Editing an antibody against a DUF2314 protein

The target is a DUF2314 domain-containing protein from Rubritalea, possibly just one domain of it. Its site combines strands bearing hydrophobic side chains with acid-rich loops.

Target sequence: MSEEEKYPYATLENDGYELDLIEAENRQKQGFLEEPIPADDERFAVEEGDIVKLVFHYAKPFKVEGKSHSLEHMWAVVTNTDDGIIVGYLDNQPQYTKLLTPGQEINFHPEHIIAIWRGE

Starting antibody Fv: VH: DVQLVESGGGLVQPGGSRKLSCAASGFTFSNAFMHWVRQAPEMGLEWVAYISASGKKTYYGDTVKGRFTISRDNPKNTLFLQMTSLRSEDTAMYYCARDGIEGGVYLFGMDYWGQGTSVTVSS VL: NIMLTQSPSSLAVSAGERVTMSCKSTQSRASSPNAENRLAWYQQKPGQSPKLLIYWVSYRYSGVPDRFTGSGSGTDFTLTINSVQPEDLAVYYCHQRDRPSTFGGGTKLEIK

Computed backbone of the complex, before any changes:
């Protein structure tokens, strides 16, 4: 049972960033989002080629003009959903880290998704 | 080494049909989005179609939409372009190309191209 | 759909000169976020298949000499060759990967 031994997501310790599993739901409850997060039946139904928004938390805050930035919302293009783990490629230039580049592979879970691009 | 080899071109009458193949090797074919790109004699490149890694999502250029179908057989590492209702304007060299993935980075660019297969639509 | 216009259509320069060529896209009604930033440059030498030079506006593909530089933002993008070499004789195409994707018309570079 070797598959249970490997945690598939980025961690602050190993990767310098992690994805927020529940921040979108917390922010929605607090009224901070302009748009509601997609329902679970939408988030669990994303397919290859879909474009989704994720929340990146960084281990080391990046300071700009005296303000610390440890969080970014960025888009990813879904490429694989086969193992219950979504694989996507970063579809943004990060502003507050040098740990990630456009096209970087990102593993995530449907509950990390805060938006799905509708093309409109 | 990544290789893409197109085949199935040749002479076709107007209104005819032709199916092109592209044999892929040297990479995990089922992880890559694939493209067809064509180039008429003495002309520039024209993007024709691309297909997602699973084959579930397809996109076409306006000049071929409704006439061409892109498909793939992942177990056989093969990309296809089914062409129907061919016109003289479809005369071109047809290339297959992959969306690049290098060191876990998706390039959003076509990093390997085949040598092409020629299709001539003429009476 | 994104439309790309390249200029000039052709130019001739001496070896060692700096060359700049332009790619302009239509105002974005893109079918995906950041599609304007999925801009790539390709080199096609006579009788050859195209080769990737630049992706995501400014990132050089593996093995591409550092004399090739991509830049730009929004709708205006540039490929620069800082010191042209004889082997750079080619047609250069820009491409935006969107749904659908499009190529520019190309810029032919000749070496005097």
């Amino acid at each position: 049972m070797s598959e249970e031994e490997k945690y598939p997501y980025a961690t602050l310790e190993n990767d310098g960033y992690e994805l927020d599993l529940i921040e979108a739901e917390n922010r929605q409850k607090q009224g901070f989002l302009e748009e509601p997060i997609p329902a679970d039946d939408e988030r669990f139904a994303v397919e290859e080629g879909d474009i989704v928004k994720l929340v990146f938390h960084y281990a080391k805050p990046f300071k700009v003009e005296g303000k610390s930035h440890s969080l970014e919302h960025m888009w990813a293009v879904v490429t694989n959903t086969d193992d219950g783990i979504i694989v996507g490629y970063l579809d943004n230039q990060p502003q507050y880290t040098k740990l990630l580049t456009p096209g970087q592979e990102i593993n995530f879970h449907p509950e990390h998704i805060i938006a799905i691009w509708r093309g409109e | 080494d990544v290789q893409l080899v197109e085949s199935g071109g040749g002479l076709v009458q107007p209104g005819g049909s032709r199916k092109l193949s592209c044999a892929a090797s040297g990479f995990t074919f089922s992880n890559a989005f694939m493209h067809w790109v064509r180039q008429a004699p003495e002309m520039g490149l024209e993007w024709v179609a691309y297909i997602s890694a699973s084959g579930k999502k397809t996109y076409y250029g306006d000049t071929v939409k409704g006439r061409f179908t892109i498909s793939r057989d992942n177990p056989k590492n093969t990309l296809f372009l089914q062409m129907t209702s061919l016109r003289s304007e479809d005369t071109a060299m047809y290339y297959c190309a992959r969306d690049g993935i290098e060191g876990g980075v998706y390039l959003f660019g076509m990093d390997y191209w085949g040598q092409g297969t020629s299709v001539t639509v003429s009476s | 759909n994104i439309m790309l216009t390249q200029s000039p259509s052709s130019l001739a320069v001496s070896a060692g000169e700096r060359v700049t060529m332009s790619c302009k896209s239509t105002q974005s009604r893109a079918s995906s976020p950041n599609a304007e930033n999925r801009l790539a440059w390709y080199q096609q030498k006579p009788g050859q298949s195209p080769k990737l030079l630049i992706y995501w506006v400014s990132y050089r593909y593996s093995g591409v000499p550092d004399r090739f530089t991509g830049s730009g933002s929004g709708t205006d993008f540039t490929l620069t060759i800082n010191s042209v070499q004889p082997e750079d004789l080619a047609v250069y195409y820009c491409h935006q990967r969107d749904r659908p994707s499009t190529f520019g018309g190309g810029t032919k570079l000749e070496i005097k």

All structures and changes in binding here are predictions, not measurements. Numbering is sequential along each chain. Antibody residues are marked heavy or light, and unmarked residues are the target's. Each step edits the template, the best design so far.

1. Problem: Heavy S52 hydrogen-bonds to E48, and light N34 to N92 and the D91 backbone. What do heavy S52→D and light N34→G do? Solution: The predicted effect is about neutral, and the template stays. The pose shifts and several E48 contacts disappear, but the glycine bonds to D91 through its backbone. New heavy CDR3 packing may offset the losses.

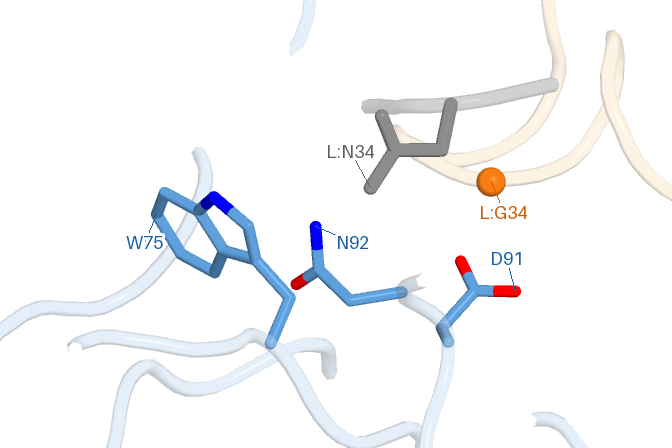
Light N34→G beside W75, D91 and N92, with the old side chain gray, the new one orange and target residues blue. The close-ups each come from a single predicted structure, whose polar contacts are dashed; some don't hold up in repeat predictions, and the text doesn't count them.

2. Problem: Heavy Y106 packs against Y89 and G103, while light A30 grazes W117. How do heavy Y106→H and light A30→K fare? Solution: The modelled interaction gets stronger, and this becomes the template. Histidine keeps the Y89 packing and a backbone bond to G103, and adds a hydrogen bond to E105. Lysine just reaches E120. Both plausibly suit this acidic surface.

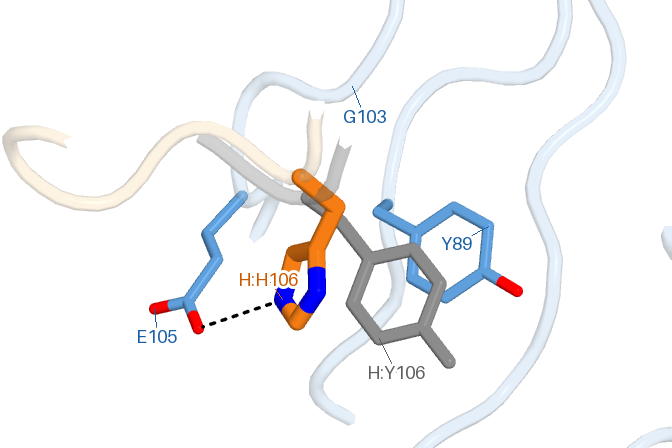
Heavy Y106→H with Y89, G103 and E105.

3. Problem: Light S32 rests on I51, and light R38 forms a salt bridge with D91. What follows from light S32→N and light R38→L? Solution: The design scores level with the template, which stays. Leucine gives up the salt bridge, but asparagine hydrogen-bonds to D91, perhaps compensating.

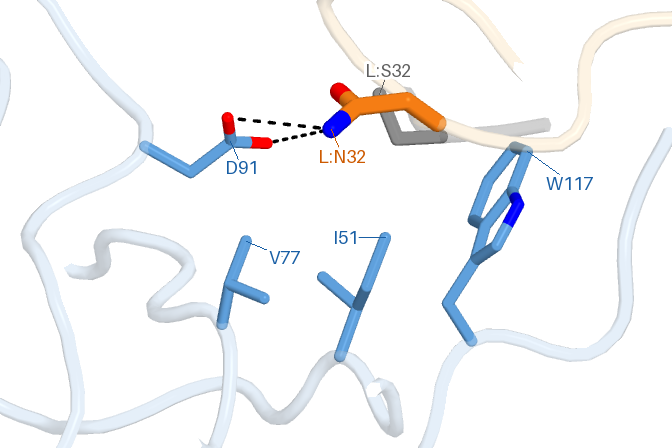
Light S32→N with I51, V77, D91 and W117.

4. Problem: Light S32 touches I51, and light P33 nestles against I51, W75 and W117. What about light S32→R with light P33→I? Solution: The predicted effect is strongly negative, so both are dropped. No reliable pose emerges. Proline's ring may both shape the loop and fit the tryptophans, though arginine could also be responsible.

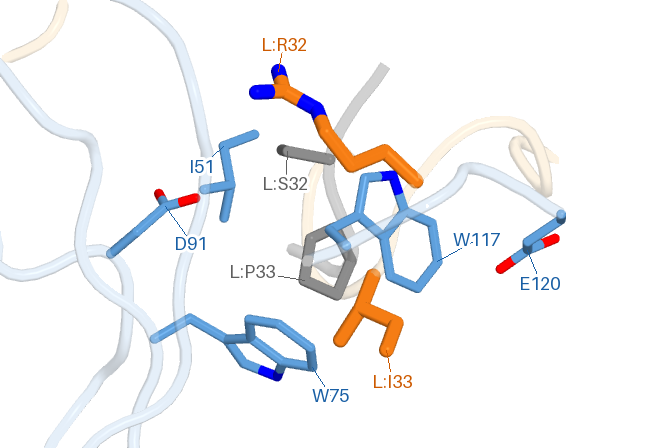
Light S32→R and P33→I laid onto the template's pose, with I51, W75, D91, W117 and E120.

5. Problem: Light S31 makes a backbone hydrogen bond to W117, light P33 meets the hydrophobic patch, and light N34 bonds to D91 and N92. How do light S31→E, P33→L and N34→E fare? Solution: The variant scores far below the template and is discarded. Its placement is uncertain. Losing proline may matter, as may adding two acids near D91 and E120.

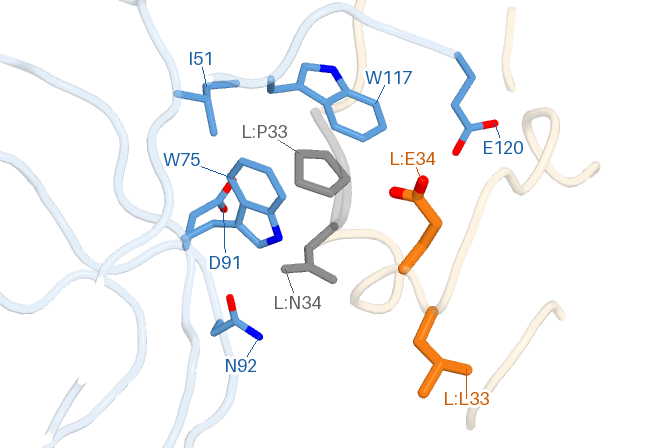
Light P33→L and N34→E laid onto the template's pose, with I51, W75, D91, N92, W117 and E120.

6. Problem: Heavy A53 brushes E48, and heavy K57 packs against it. What do heavy A53→P and K57→M change? Solution: Predicted binding hardly moves, and the template stands. Both new residues only skim E48, suggesting that the lysine contributes little here.

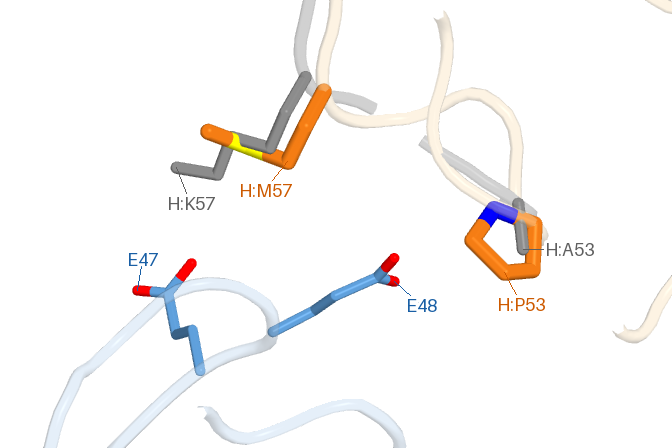
Heavy K57→M and A53→P with E47 and E48.

7. Problem: Heavy F108 lies against Y89 and G103, light P33 against I51 and both tryptophans, and light Y59 against Q93 and P102. What happens with heavy F108→W, light P33→V and light Y59→L? Solution: The modelled interaction gets much weaker, and nothing is kept. No dependable pose is found. Proline replacement is again a suspect, but tryptophan may crowd Y89, and leucine cannot make tyrosine's hydrogen bond to Q93.

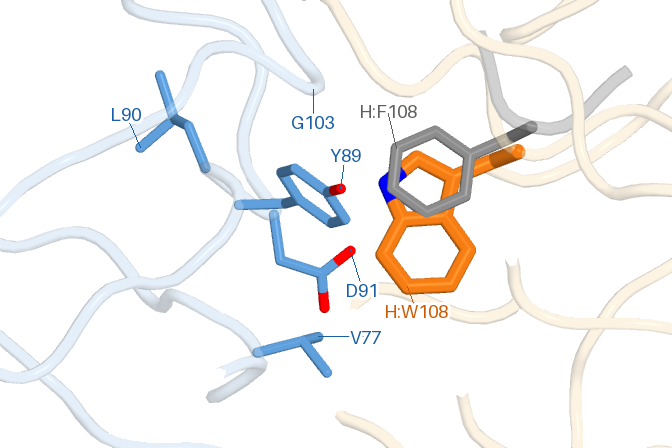
Heavy F108→W with V77, Y89, L90, D91 and G103.

8. Problem: Heavy S54 hydrogen-bonds to E48, heavy G104 pairs backbones with E105, and light S32 contacts I51. What comes of heavy S54→N, heavy G104→I and light S32→L? Solution: The predicted effect is sharply negative, leaving the template unchanged. The complex cannot be modelled with confidence. A branched side chain replacing glycine might disrupt the backbone pairing, though no edit is isolated.

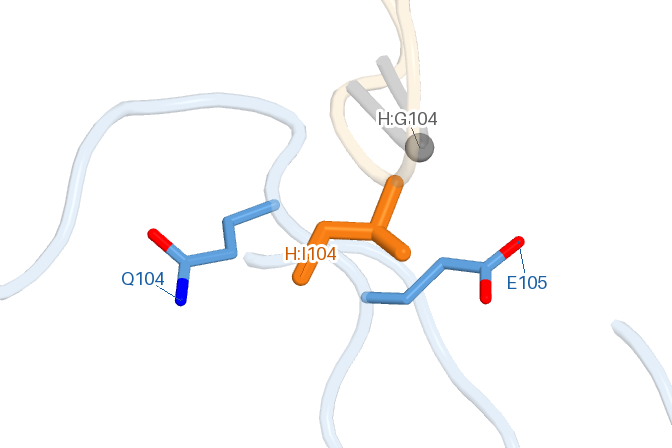
Heavy G104→I with Q104 and E105.

9. Problem: Heavy A53 grazes E48, heavy F108 meets Y89 and G103, and light S31 bonds to W117. How do heavy A53→S, heavy F108→L and light S31→T fare? Solution: This design scores far above the template and replaces it. Leucine still packs against Y89, while serine and threonine contribute little direct contact. Light W56 now reaches G103, and light K30 settles against E120. The smaller leucine may allow closer seating, but the three edits share the credit.

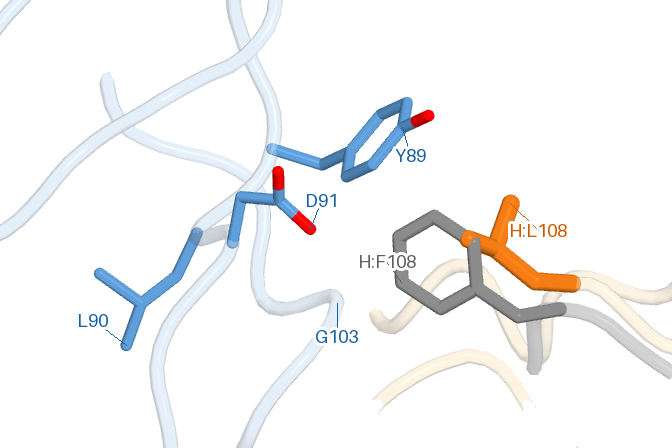
Heavy F108→L with Y89, L90, D91 and G103.

10. Problem: Heavy S52 hydrogen-bonds to E48, and heavy L108 packs against Y89. What do heavy S52→E and L108→P do? Solution: The modelled interaction weakens greatly, so the template stays. Glutamate puts like charge beside E48, proline leaves Y89, and heavy G104 loses its bond to E105. Since aspartate at heavy 52 is tolerated in step 1, the disturbed heavy CDR3 may matter more than charge alone.

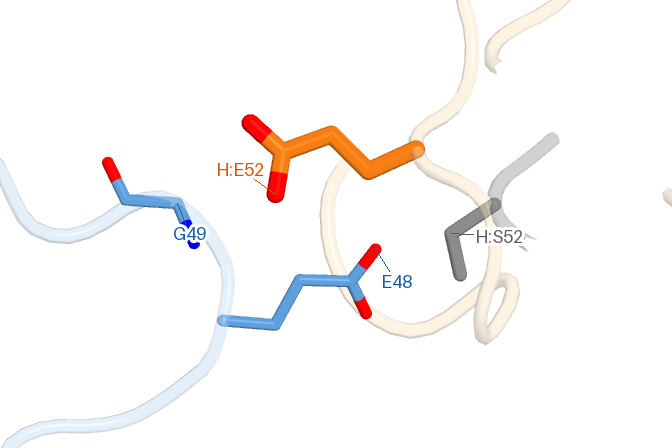
Heavy S52→E with E48 and G49.

11. Problem: Heavy S52 and heavy K57 contact E48, and heavy L108 contacts Y89. What about heavy S52→N, K57→R and L108→F? Solution: The variant scores far below the template and is set aside. Yet asparagine bonds to E48, arginine forms salt bridges with E47 and D50, and phenylalanine packs more widely. These gains do not explain the result. Light W56 does lose G103, consistent with leucine allowing a better fit.

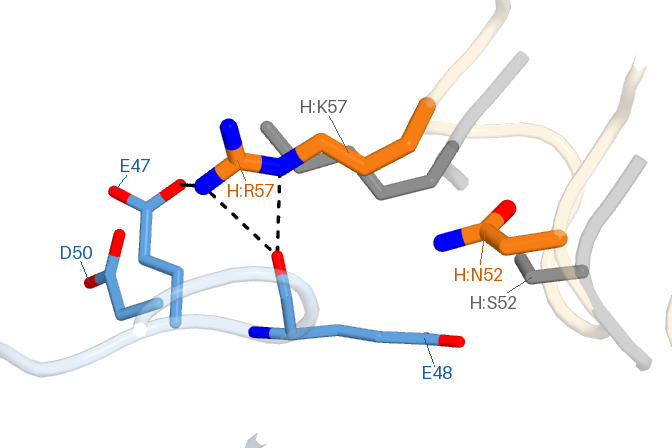
Heavy K57→R and S52→N with E47, E48 and D50.

12. Problem: Heavy S54 hydrogen-bonds to E48, while light R29 barely reaches E120. What follows from heavy S54→A and light R29→L? Solution: The predicted effect is heavily negative, and neither is retained. Both positions lose contact, light K30 loses its salt bridge to E120, and light P33 slips off I51. Removing a hydroxyl and a positive charge probably loosens the hold on both acids.

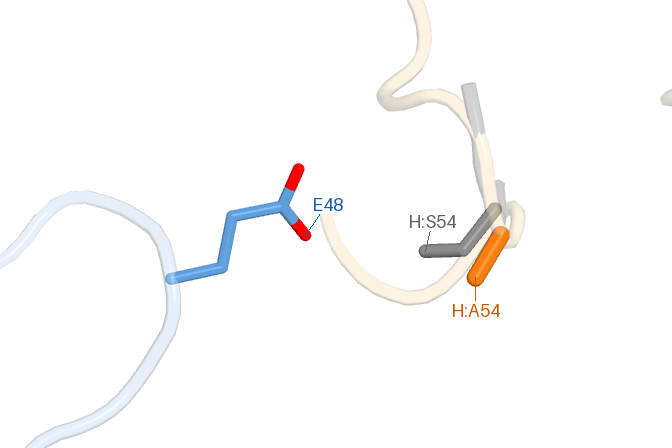
Heavy S54→A with E48.

13. Problem: Heavy H106 contacts Y89, G103 and E105, and light K30 forms a salt bridge with E120. How do heavy H106→S and light K30→H fare? Solution: The modelled interaction becomes far weaker, and the template holds. Serine keeps Y89 and the G103 backbone bond but misses E105, while histidine loses E120. Both side chains seem too short to reach their acids.

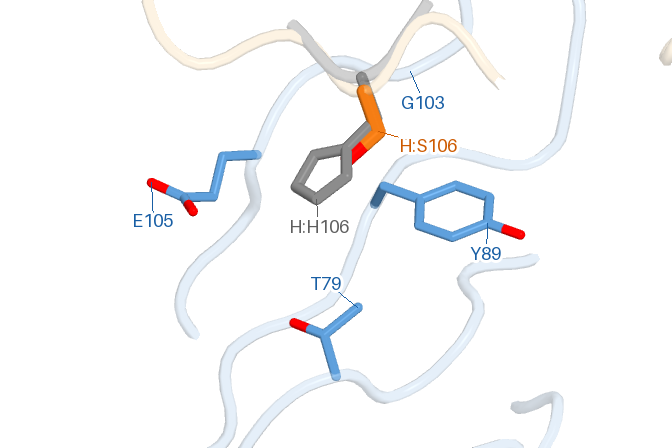
Heavy H106→S with T79, Y89, G103 and E105.

14. Problem: Heavy T58 has no stable target contact, and light S32 skims I51, D91 and W117. What do heavy T58→K and light S32→F do? Solution: The predicted effect is positive, and both carry forward. Phenylalanine packs against I51 and V77, and light R38 gains a hydrogen bond to Y89. Covering this hydrophobic patch is the likelier cause, although lysine, without steady contact, could add favorable charge.

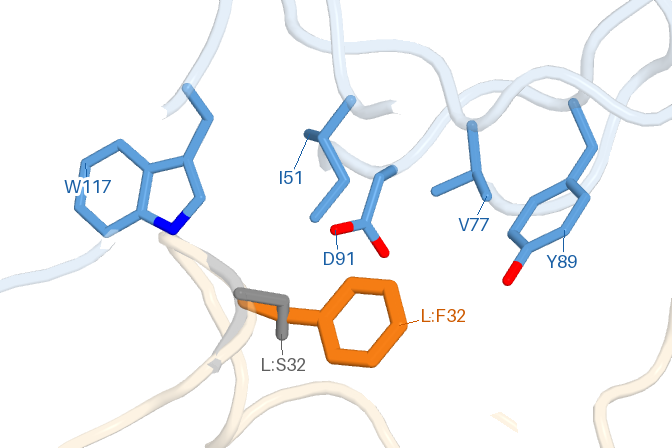
Light S32→F with I51, V77, Y89, D91 and W117.

The best design comes from step 14 and scores far above the start, with a confidently predicted interface. It carries heavy A53→S, T58→K, Y106→H and F108→L, plus light A30→K, S31→T and S32→F.

Final design: VH: DVQLVESGGGLVQPGGSRKLSCAASGFTFSNAFMHWVRQAPEMGLEWVAYISSSGKKKYYGDTVKGRFTISRDNPKNTLFLQMTSLRSEDTAMYYCARDGIEGGVHLLGMDYWGQGTSVTVSS VL: NIMLTQSPSSLAVSAGERVTMSCKSTQSRKTFPNAENRLAWYQQKPGQSPKLLIYWVSYRYSGVPDRFTGSGSGTDFTLTINSVQPEDLAVYYCHQRDRPSTFGGGTKLEIK

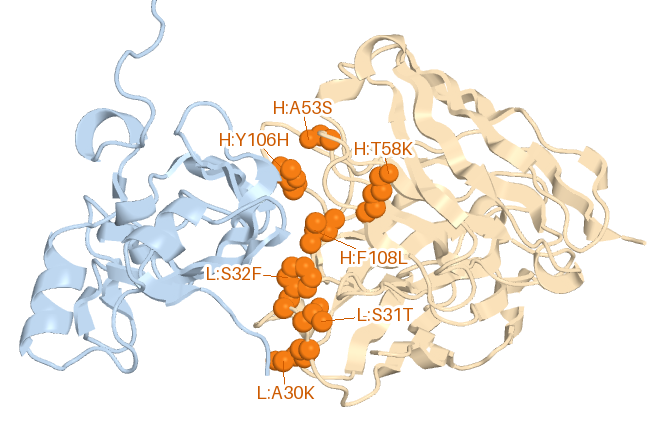
The final complex, with the target pale blue, the antibody pale orange and side chains that differ from the start as orange spheres.

The predictions favor hydrophobic cover for I51, V77, W75 and W117, supplied by light F32 and light P33, and a moderately sized leucine at heavy 108 against Y89. They favor backbone pairing from heavy G104 and heavy H106 to E105 and G103. The acids call for hydrogen-bond donors or positive charge: heavy S52 and heavy S54 at E48, heavy H106 at E105, and light K30 at E120.

Although the edits come in groups, the predictions argue against replacing light P33, enlarging heavy G104, putting a large ring or proline at heavy 108, adding acids to light CDR1, or removing the groups that reach E105 and E120. Extra salt bridges alone do not ensure stronger predicted binding.